Mutating an antibody Fv against the ribonuclease P protein

The target was the protein component of bacterial ribonuclease P: MPNPSGKTFGFSKRHRLSSKRTIDGLFRKGEFRSRGYLKFRYRSTEEGYTRVVISISKRAGNSPQRNRIKRLIRESLRLSGHLHHRSIDCGIFITRAPQKPPTLAEIQGYIAWFFSHLPDESSTSVE

The starting antibody Fv, numbered sequentially along each chain, was: VH: EVQLVQSGPEVKKPGASIKVSCRASGYTFTRGAITWVRQAPGQGLEWMGWIYPRSGETNSAQKFQGRVTMTTDTSTSTAYMEVRSLRSDDTAVYYCARYLADPETGALFSYWGQGTLVTVSS VL: DIVMTQSPLSLPVTLGQPASISCRSSRGPLDDDDDIYINWFQQRPGQSPRRLIHNNDERDSGVPDRFSGSGSRTDFTLKISRVEAEDVGVYYCMQSLEYPRTFGQGTKVEIK

Structure prediction before any mutation:
Amino acid sequence: MPNPSGKTFGFSKRHRLSSKRTIDGLFRKGEFRSRGYLKFRYRSTEEGYTRVVISISKRAGNSPQRNRIKRLIRESLRLSGHLHHRSIDCGIFITRAPQKPPTLAEIQGYIAWFFSHLPDESSTSVE
Amino acid sequence: EVQLVQSGPEVKKPGASIKVSCRASGYTFTRGAITWVRQAPGQGLEWMGWIYPRSGETNSAQKFQGRVTMTTDTSTSTAYMEVRSLRSDDTAVYYCARYLADPETGALFSYWGQGTLVTVSS
Amino acid sequence: DIVMTQSPLSLPVTLGQPASISCRSSRGPLDDDDDIYINWFQQRPGQSPRRLIHNNDERDSGVPDRFSGSGSRTDFTLKISRVEAEDVGVYYCMQSLEYPRTFGQGTKVEIK
Repeated sequence: MPNPSGKTFGFSKRHRLSSKRTIDGLFRKGEFRSRGYLKFRYRSTEEGYTRVVISISKRAGNSPQRNRIKRLIRESLRLSGHLHHRSIDCGIFITRAPQKPPTLAEIQGYIAWFFSHLPDESSTSVE
Repeated sequence: EVQLVQSGPEVKKPGASIKVSCRASGYTFTRGAITWVRQAPGQGLEWMGWIYPRSGETNSAQKFQGRVTMTTDTSTSTAYMEVRSLRSDDTAVYYCARYLADPETGALFSYWGQGTLVTVSS
Repeated sequence: DIVMTQSPLSLPVTLGQPASISCRSSRGPLDDDDDIYINWFQQRPGQSPRRLIHNNDERDSGVPDRFSGSGSRTDFTLKISRVEAEDVGVYYCMQSLEYPRTFGQGTKVEIK
């Protein structure tokens, strides 16, 4: 079941990071993590939710392949509550072609790993 | 409910230090930053910085770096903000605050402490 | 640091009438695609501040829909469509594009 709770958490404009200055700072000074073929850069914020920029290198494939990977990452974020549980600016990157076509399940797993290994992880319990 | 309760008002002499406390309840303390904002009497708001409770990560305005230390005690769910070498223009109400999104709905909230008046007078 | 300039600084209003508060940044734009780096706060007399508007046009939970934000680039506006007695207080804009975060000097709203 692609959405076991029956809810869609959304990947609305609030969660999109597009400021050139902020993205540049994230790349230069952000903490680094790697899982599978995904790379992550992040910095903590006071906003109370997560903003994401997705960057797929031209080395990772042609335009249709890169666009597909972006869609899978956005869909993974849309199907989860990660964007509301943590308060970071985050870049999700692929720098070279994956050895086989990425799947939604793989990307969901890597993204879940990333959010669960952040130092100030939020409780998932109802408060 | 989410609450931020701050320490009481204080009067200090120039050159002294002050440590303001902010005790959090009704949510997981380690979820999100605690932000500090001050307001001089009759004046506007001034952002000072924030701290993440577990990691100790901070971000603060350059004018406060060197004089202000932010800390937390996760066992008591309390954030602290210390100002050293106090001057008369440090007289202000000091607020702690935090911002949250509802985990399920994404609804936005802000929570503020009641403020702590610190008066610096010779 | 980005300087935020509010106008007017004092705003006497008539109950039930609209009110508008302007905020201009010294650098910008504060909007970049979907990111709009401006927030609005209210401080009622004798109370702590509260956030009203995040990201220019998103109301915080519990904020009445008579409050709205608009604007682009370096010029932004908070509007109250019908002022109520409980809206008395000081309103602040704040930029969140860069650190340090900076507030405008405030606009005092009072019933005339």

All structures and binding effects described here were predicted by computer, and none was measured in a laboratory.

The first variant was L:R101→Y (L: and H: mark the binder's light and heavy chains, while target residues have no prefix). With it in place, the binder was predicted to bind far worse. In the starting design, this CDR-L3 arginine formed salt bridges with target E46 and E47, and with tyrosine there the complex could not be modelled reliably. Tyrosine is large and can donate a hydrogen bond, but it has no positive charge, which probably left those glutamates without an important partner. The starting design remained the baseline.

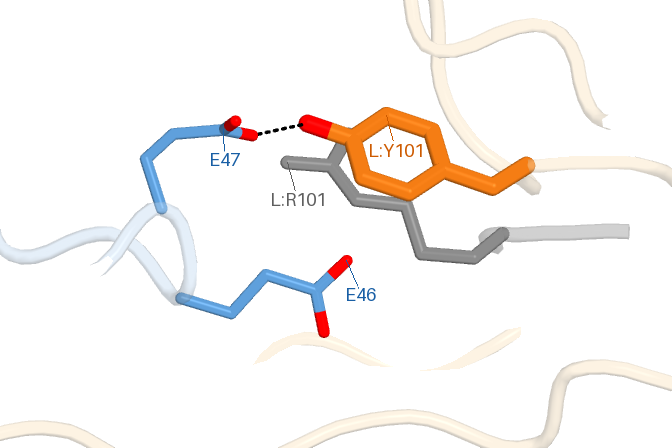
L:R101→Y beside target E46 and E47, with the old side chain in gray, the new one in orange and target residues in blue. These views use one predicted model apiece and draw its polar contacts as dashes; some don't hold up in repeat predictions, and the text doesn't count them.

The next variant, L:D34→L/L:D57→N/L:E58→D, likely left complex formation about unchanged. The leucine in CDR-L1 gave up a salt bridge with R16 but lay against both K13 and R16, whose long side chains offer some nonpolar surface. In CDR-L2, L:N57 lost the aspartate's salt bridge with K13, while the shorter L:D58 still paired with R14. This basic patch seemed to tolerate some loss of charge pairing. The mutations were not kept.

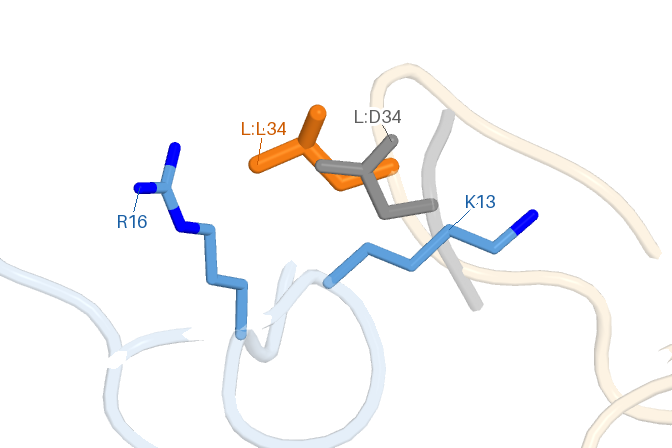
L:D34→L with target K13 and R16.

For H:A33→N/H:R54→S/H:Y99→R, the predicted outcome was a large loss of affinity. H:A33 and H:Y99 had both rested against E46, and the backbone of H:R54 had hydrogen-bonded to D120. The variant gave no dependable structure. Arginine near a glutamate might look attractive, but E46 was already closely surrounded, and the new side chains may have crowded it. No mutation could be blamed individually, and the baseline stood.

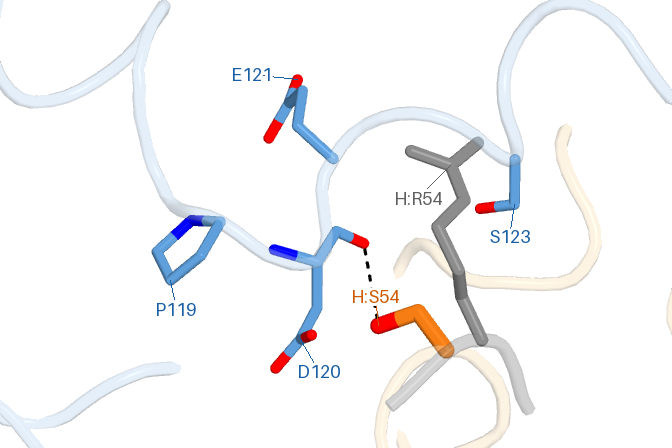
H:R54→S near target P119, D120, E121 and S123.

With H:Y52→F/H:G106→P/L:Y99→K, the binder was expected to bind much more weakly. H:Y52 in CDR-H2 had lain against S44, T45 and D120 and hydrogen-bonded to the backbone of T45 and S87, while the backbone of H:G106 had bonded to R14. L:Y99 had only grazed T45 and E46. No reliable complex emerged, so any explanation is tentative: phenylalanine lacks tyrosine's hydroxyl, and proline restricts the backbone far more than glycine does. The variant was dropped.

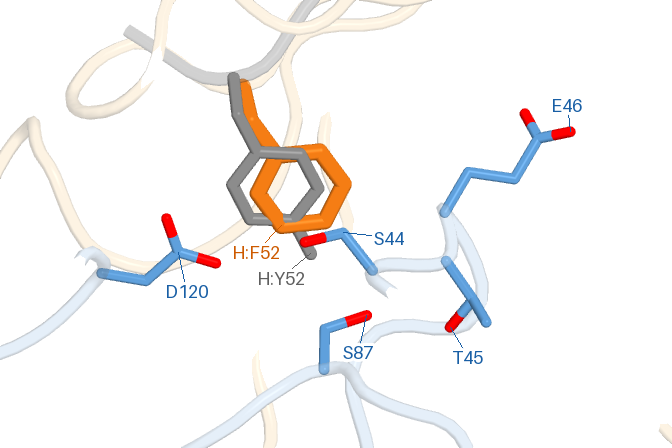
H:Y52→F among target S44, T45, E46, S87 and D120.

H:A101→P probably made little difference to complex formation. The alanine in CDR-H3 had shared a backbone hydrogen bond with G48. Proline, which has no amide hydrogen, lost that bond and settled against target H84 and H85. Elsewhere, H:P103 gained a backbone bond to H85 and H:S55 met P119, but H:R31 came near the like-charged R86. The gains and losses appeared to cancel, so alanine stayed.

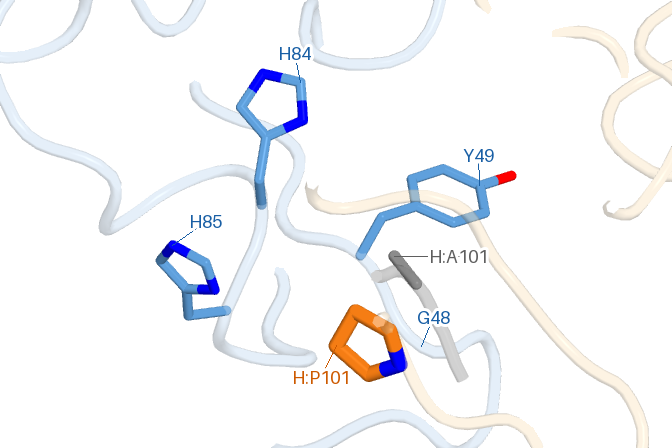
H:A101→P with target G48, Y49, H84 and H85.

The prediction for H:L100→T was essentially no change in affinity. Leucine and threonine alike only brushed G48. Trading a hydrophobic side chain for a smaller polar one presumably mattered little because so little of it met the target. The baseline was unchanged.

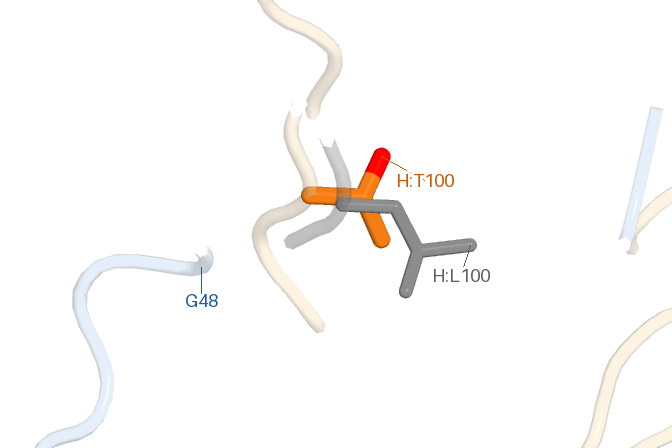
H:L100→T near target G48.

Carrying H:P103→A/H:L108→I/L:R101→T, the binder plausibly bound far less well, and its position on the target became uncertain. The backbone of H:P103 had bonded to H84, and H:L108 had nestled against R14 and Y49. Alanine may have loosened CDR-H3, and isoleucine branches differently from leucine. However, the variant also removed the arginine serving E46 and E47, which could have been enough, given the result with tyrosine. It was not carried forward.

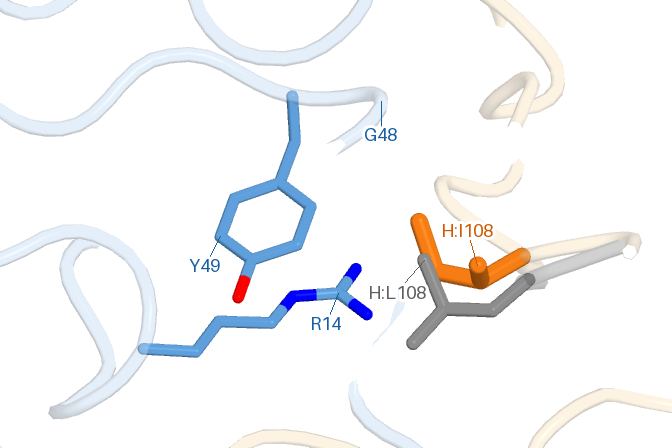
H:L108→I with target R14, G48 and Y49.

H:Y99→F/L:L30→G/L:D35→N likely favored complex formation. H:F99 lay against E46 as the tyrosine had. In CDR-L1, L:L30 had made no lasting contact, and the glycine just reached R21. L:D35 had touched L17 and hydrogen-bonded to S18 and S19, whereas the asparagine only skimmed R16 and S18.

Beyond the mutated sites, H:W50 gained contact with T45, and L:Y37 and the backbone of L:S96 engaged R51. Meanwhile the bonds from H:T35 to E46 and from H:P103 to H84 disappeared, as did the contact of H:Y52 with D120. The local contacts did not explain the gain, which may have come from the loops settling differently. All three mutations entered the new baseline, with the credit shared among them.

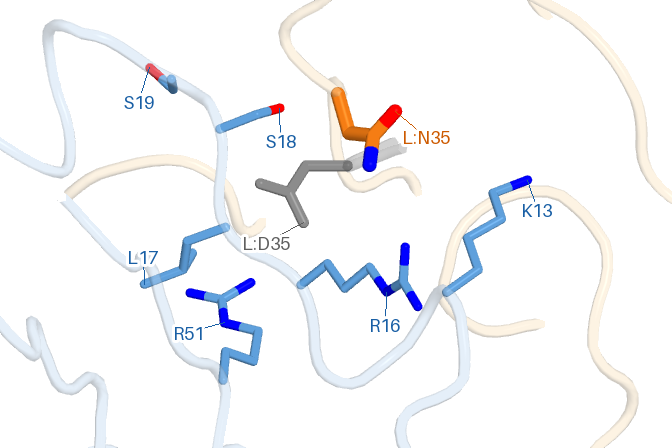
L:D35→N among target K13, R16, L17, S18, S19 and R51.

For H:N59→Y/H:F99→H/L:P29→I, the computed outcome was a loss of affinity. H:Y59 grazed R43 just as the asparagine had, and L:I29 lost the proline's faint contact with R21. Where H:F99 had sat against E46, the smaller, more polar histidine made only glancing contact with E46 through G48. The binder shifted, gaining bonds to H84 and contact between H:W47 and E46, while L:Y99 lost the hydrogen bond and close contact it had with E46 in this baseline. A looser fit at H:99 was one possible cause. The baseline held.

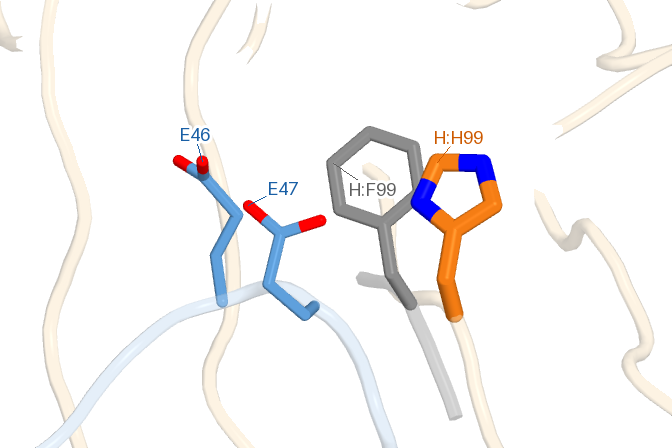
H:F99→H beside target E46 and E47.

With H:Y52→L/H:G106→M/L:N55→M, the binder was predicted to bind much worse, and no trustworthy arrangement was found. H:Y52 had contacted S44, T45 and E121 and bonded to the backbone of T45 and S87. H:G106 and L:N55 had both met R14. Leucine cannot make side-chain hydrogen bonds, and the methionines may have overfilled the space around R14. As before, H:Y52 and H:G106 changed together, so their effects could not be separated. The variant was set aside.

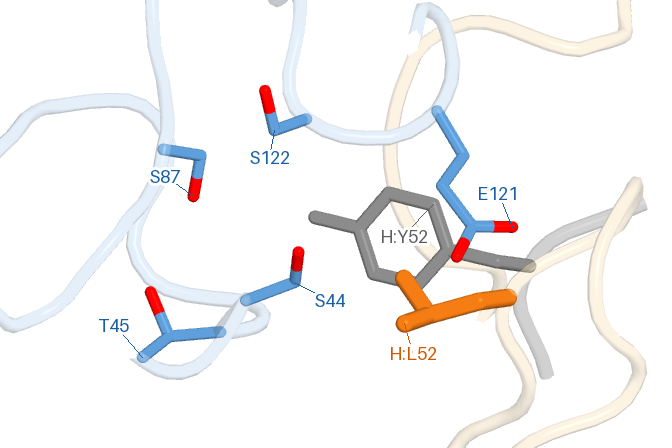
H:Y52→L with target S44, T45, S87, E121 and S122.

H:R31→Y likely left complex formation much as it was. In this baseline, the CDR-H1 arginine lay against S123. The tyrosine instead hydrogen-bonded to the backbone of H84 and rested on H85. This looked like an even exchange of contacts and suggested that a positive charge was not needed here. Arginine was retained.

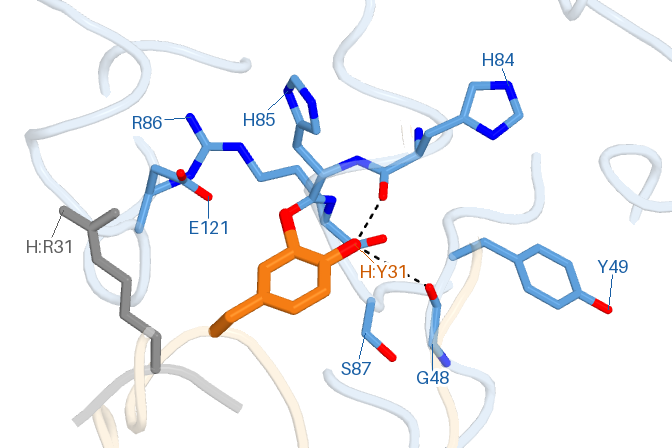
H:R31→Y near target H84, H85, R86, S87 and E121.

The predicted outcome of H:P53→I was a gain of affinity. Neither side chain made sustained contact with the target, so the effect was presumably indirect, with the removal of proline letting CDR-H2 adjust. H:Y52 came to lie against S87 and H:E57 against S44, and H:T35 recovered its bond to E46. In exchange, H:Y52 lost its bond to T45, L:D57 its salt bridge with K13, and L:S96 its bond to R51. This variant became the baseline.

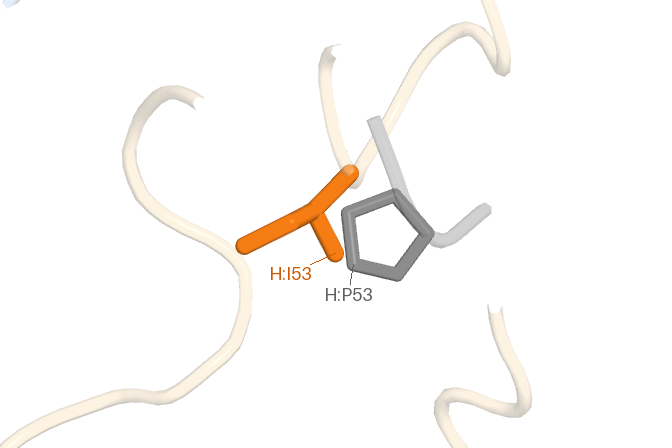
H:P53→I, with no target residue close enough to be drawn.

With H:L100→F, the binder plausibly bound about the same. The leucine had brushed G48, and the larger ring only brushed E47 and G48, although H:R54 picked up contact with E121. As with threonine, the side chain seemed too peripheral to matter, and leucine stayed.

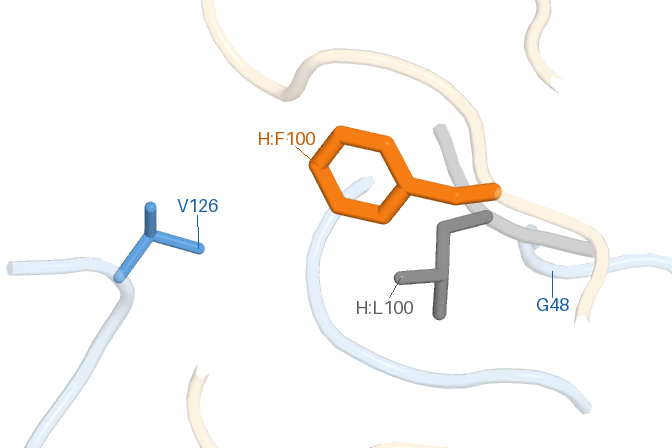
H:L100→F with target G48 and V126.

H:R31→F/L:S96→D/L:Y99→P was expected to strongly disfavor complex formation, and it yielded no reliable model. H:R31 had by now bonded to the backbone of H84, which a phenylalanine side chain cannot do. L:S96 and L:Y99 had lightly touched E47 and E46, respectively. Since tyrosine was tolerated at H:31, suspicion leaned toward CDR-L3, where aspartate put negative charge near a glutamate and proline may have distorted the loop. The baseline was kept.

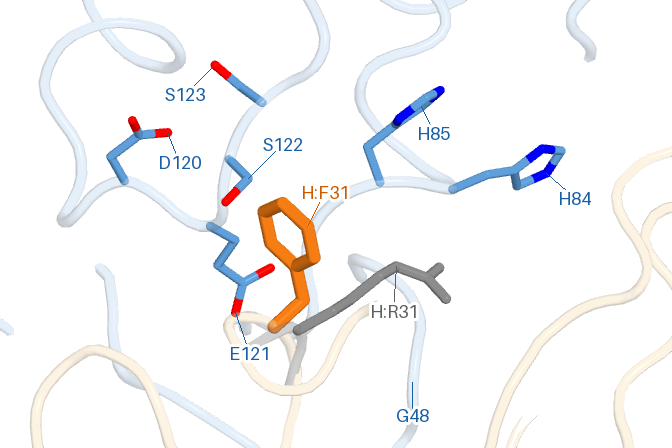
H:R31→F laid onto the earlier design's pose, near target H84, H85, D120 and S123.

For H:L108→E/L:D33→Q/L:Y99→H, the prediction was a steep loss of affinity, with no well-defined complex. H:L108 had lain against R14 and Y49, L:D33 against S18, and L:Y99 at the edge of E46. Glutamate could in principle pair with R14, but it would be a poor substitute for leucine's nonpolar surface against Y49. The other mutations may have contributed, and none was kept.

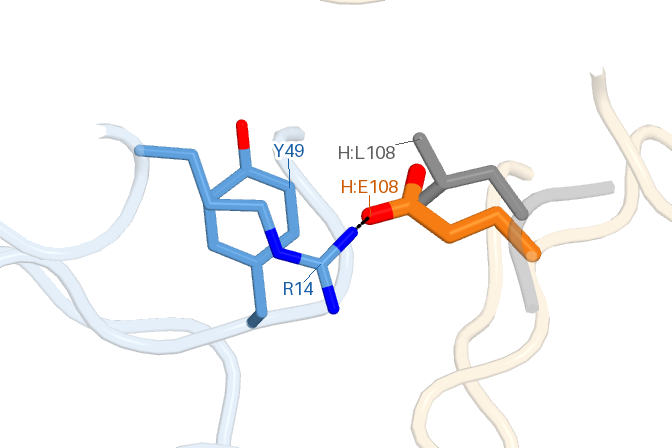
H:L108→E beside target R14 and Y49.

With H:Y52→M/H:S55→L/H:F99→I, the binder was predicted to bind worse. Methionine kept the tyrosine's contact with S44 but not with S87. H:L55 reached P119 and D120, where serine had only grazed S44, and H:I99 pressed against E47 and G48, which phenylalanine had touched lightly in this baseline. E46 gained hydrogen bonds from H:W50 and L:Y99 but lost those from H:T35 and H:W47, and H:E57 no longer lay against S44. The added hydrophobic contact apparently did not repay these disturbances, and the baseline stood.

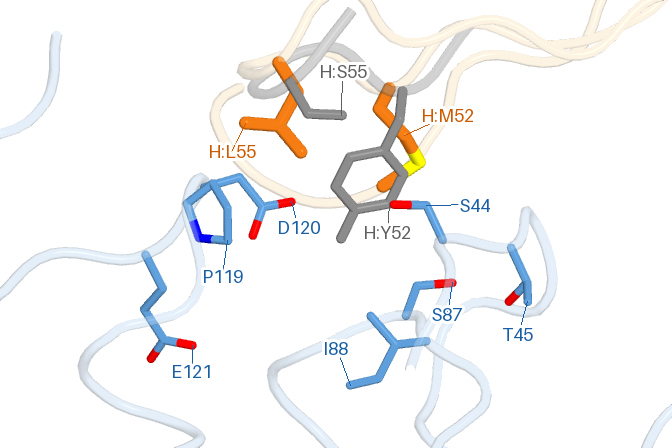
H:Y52→M/H:S55→L among target S44, T45, S87, P119 and D120.

The best design overall carried H:P53→I/H:Y99→F/L:L30→G/L:D35→N and was predicted, with a confidently modelled interface, to bind far better than the start: VH: EVQLVQSGPEVKKPGASIKVSCRASGYTFTRGAITWVRQAPGQGLEWMGWIYIRSGETNSAQKFQGRVTMTTDTSTSTAYMEVRSLRSDDTAVYYCARFLADPETGALFSYWGQGTLVTVSS VL: DIVMTQSPLSLPVTLGQPASISCRSSRGPGDDDDNIYINWFQQRPGQSPRRLIHNNDERDSGVPDRFSGSGSRTDFTLKISRVEAEDVGVYYCMQSLEYPRTFGQGTKVEIK

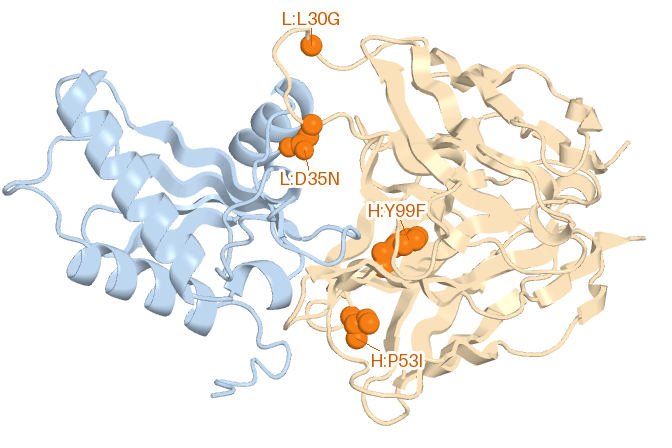
The whole final complex, with the target in pale blue, the binder in pale orange and the side chains that differ from the start as orange spheres.

The predictions favored a binder built around the target's S44 to Y49 stretch. The clearest need was arginine at L:101, paired with E46 and E47. In the final model, E46 also took hydrogen bonds from H:T35 and H:W47 and lay against the small H:A33 and the aromatic H:W50. H:Y52 and H:E57 held S44, while H:L108, L:H54 and L:N55 surrounded Y49. Acidic side chains at L:58 and L:98 met R14 and R21, and L:N35 bonded to the backbone of K13 and R16, so neutral polar groups also suited that basic region.

The predictions also favored keeping tyrosine at H:52 and L:99, glycine at H:106, leucine at H:108 and a six-membered aromatic ring at H:99, although that evidence came from combined mutations. H:31, H:100 and H:101 tolerated substitution without benefit, whereas replacing proline with isoleucine at H:53 helped without touching the target. The main things to avoid were removing the positive charge beside E46 and E47 and, less certainly, adding negative charge there or crowding the residues around R14.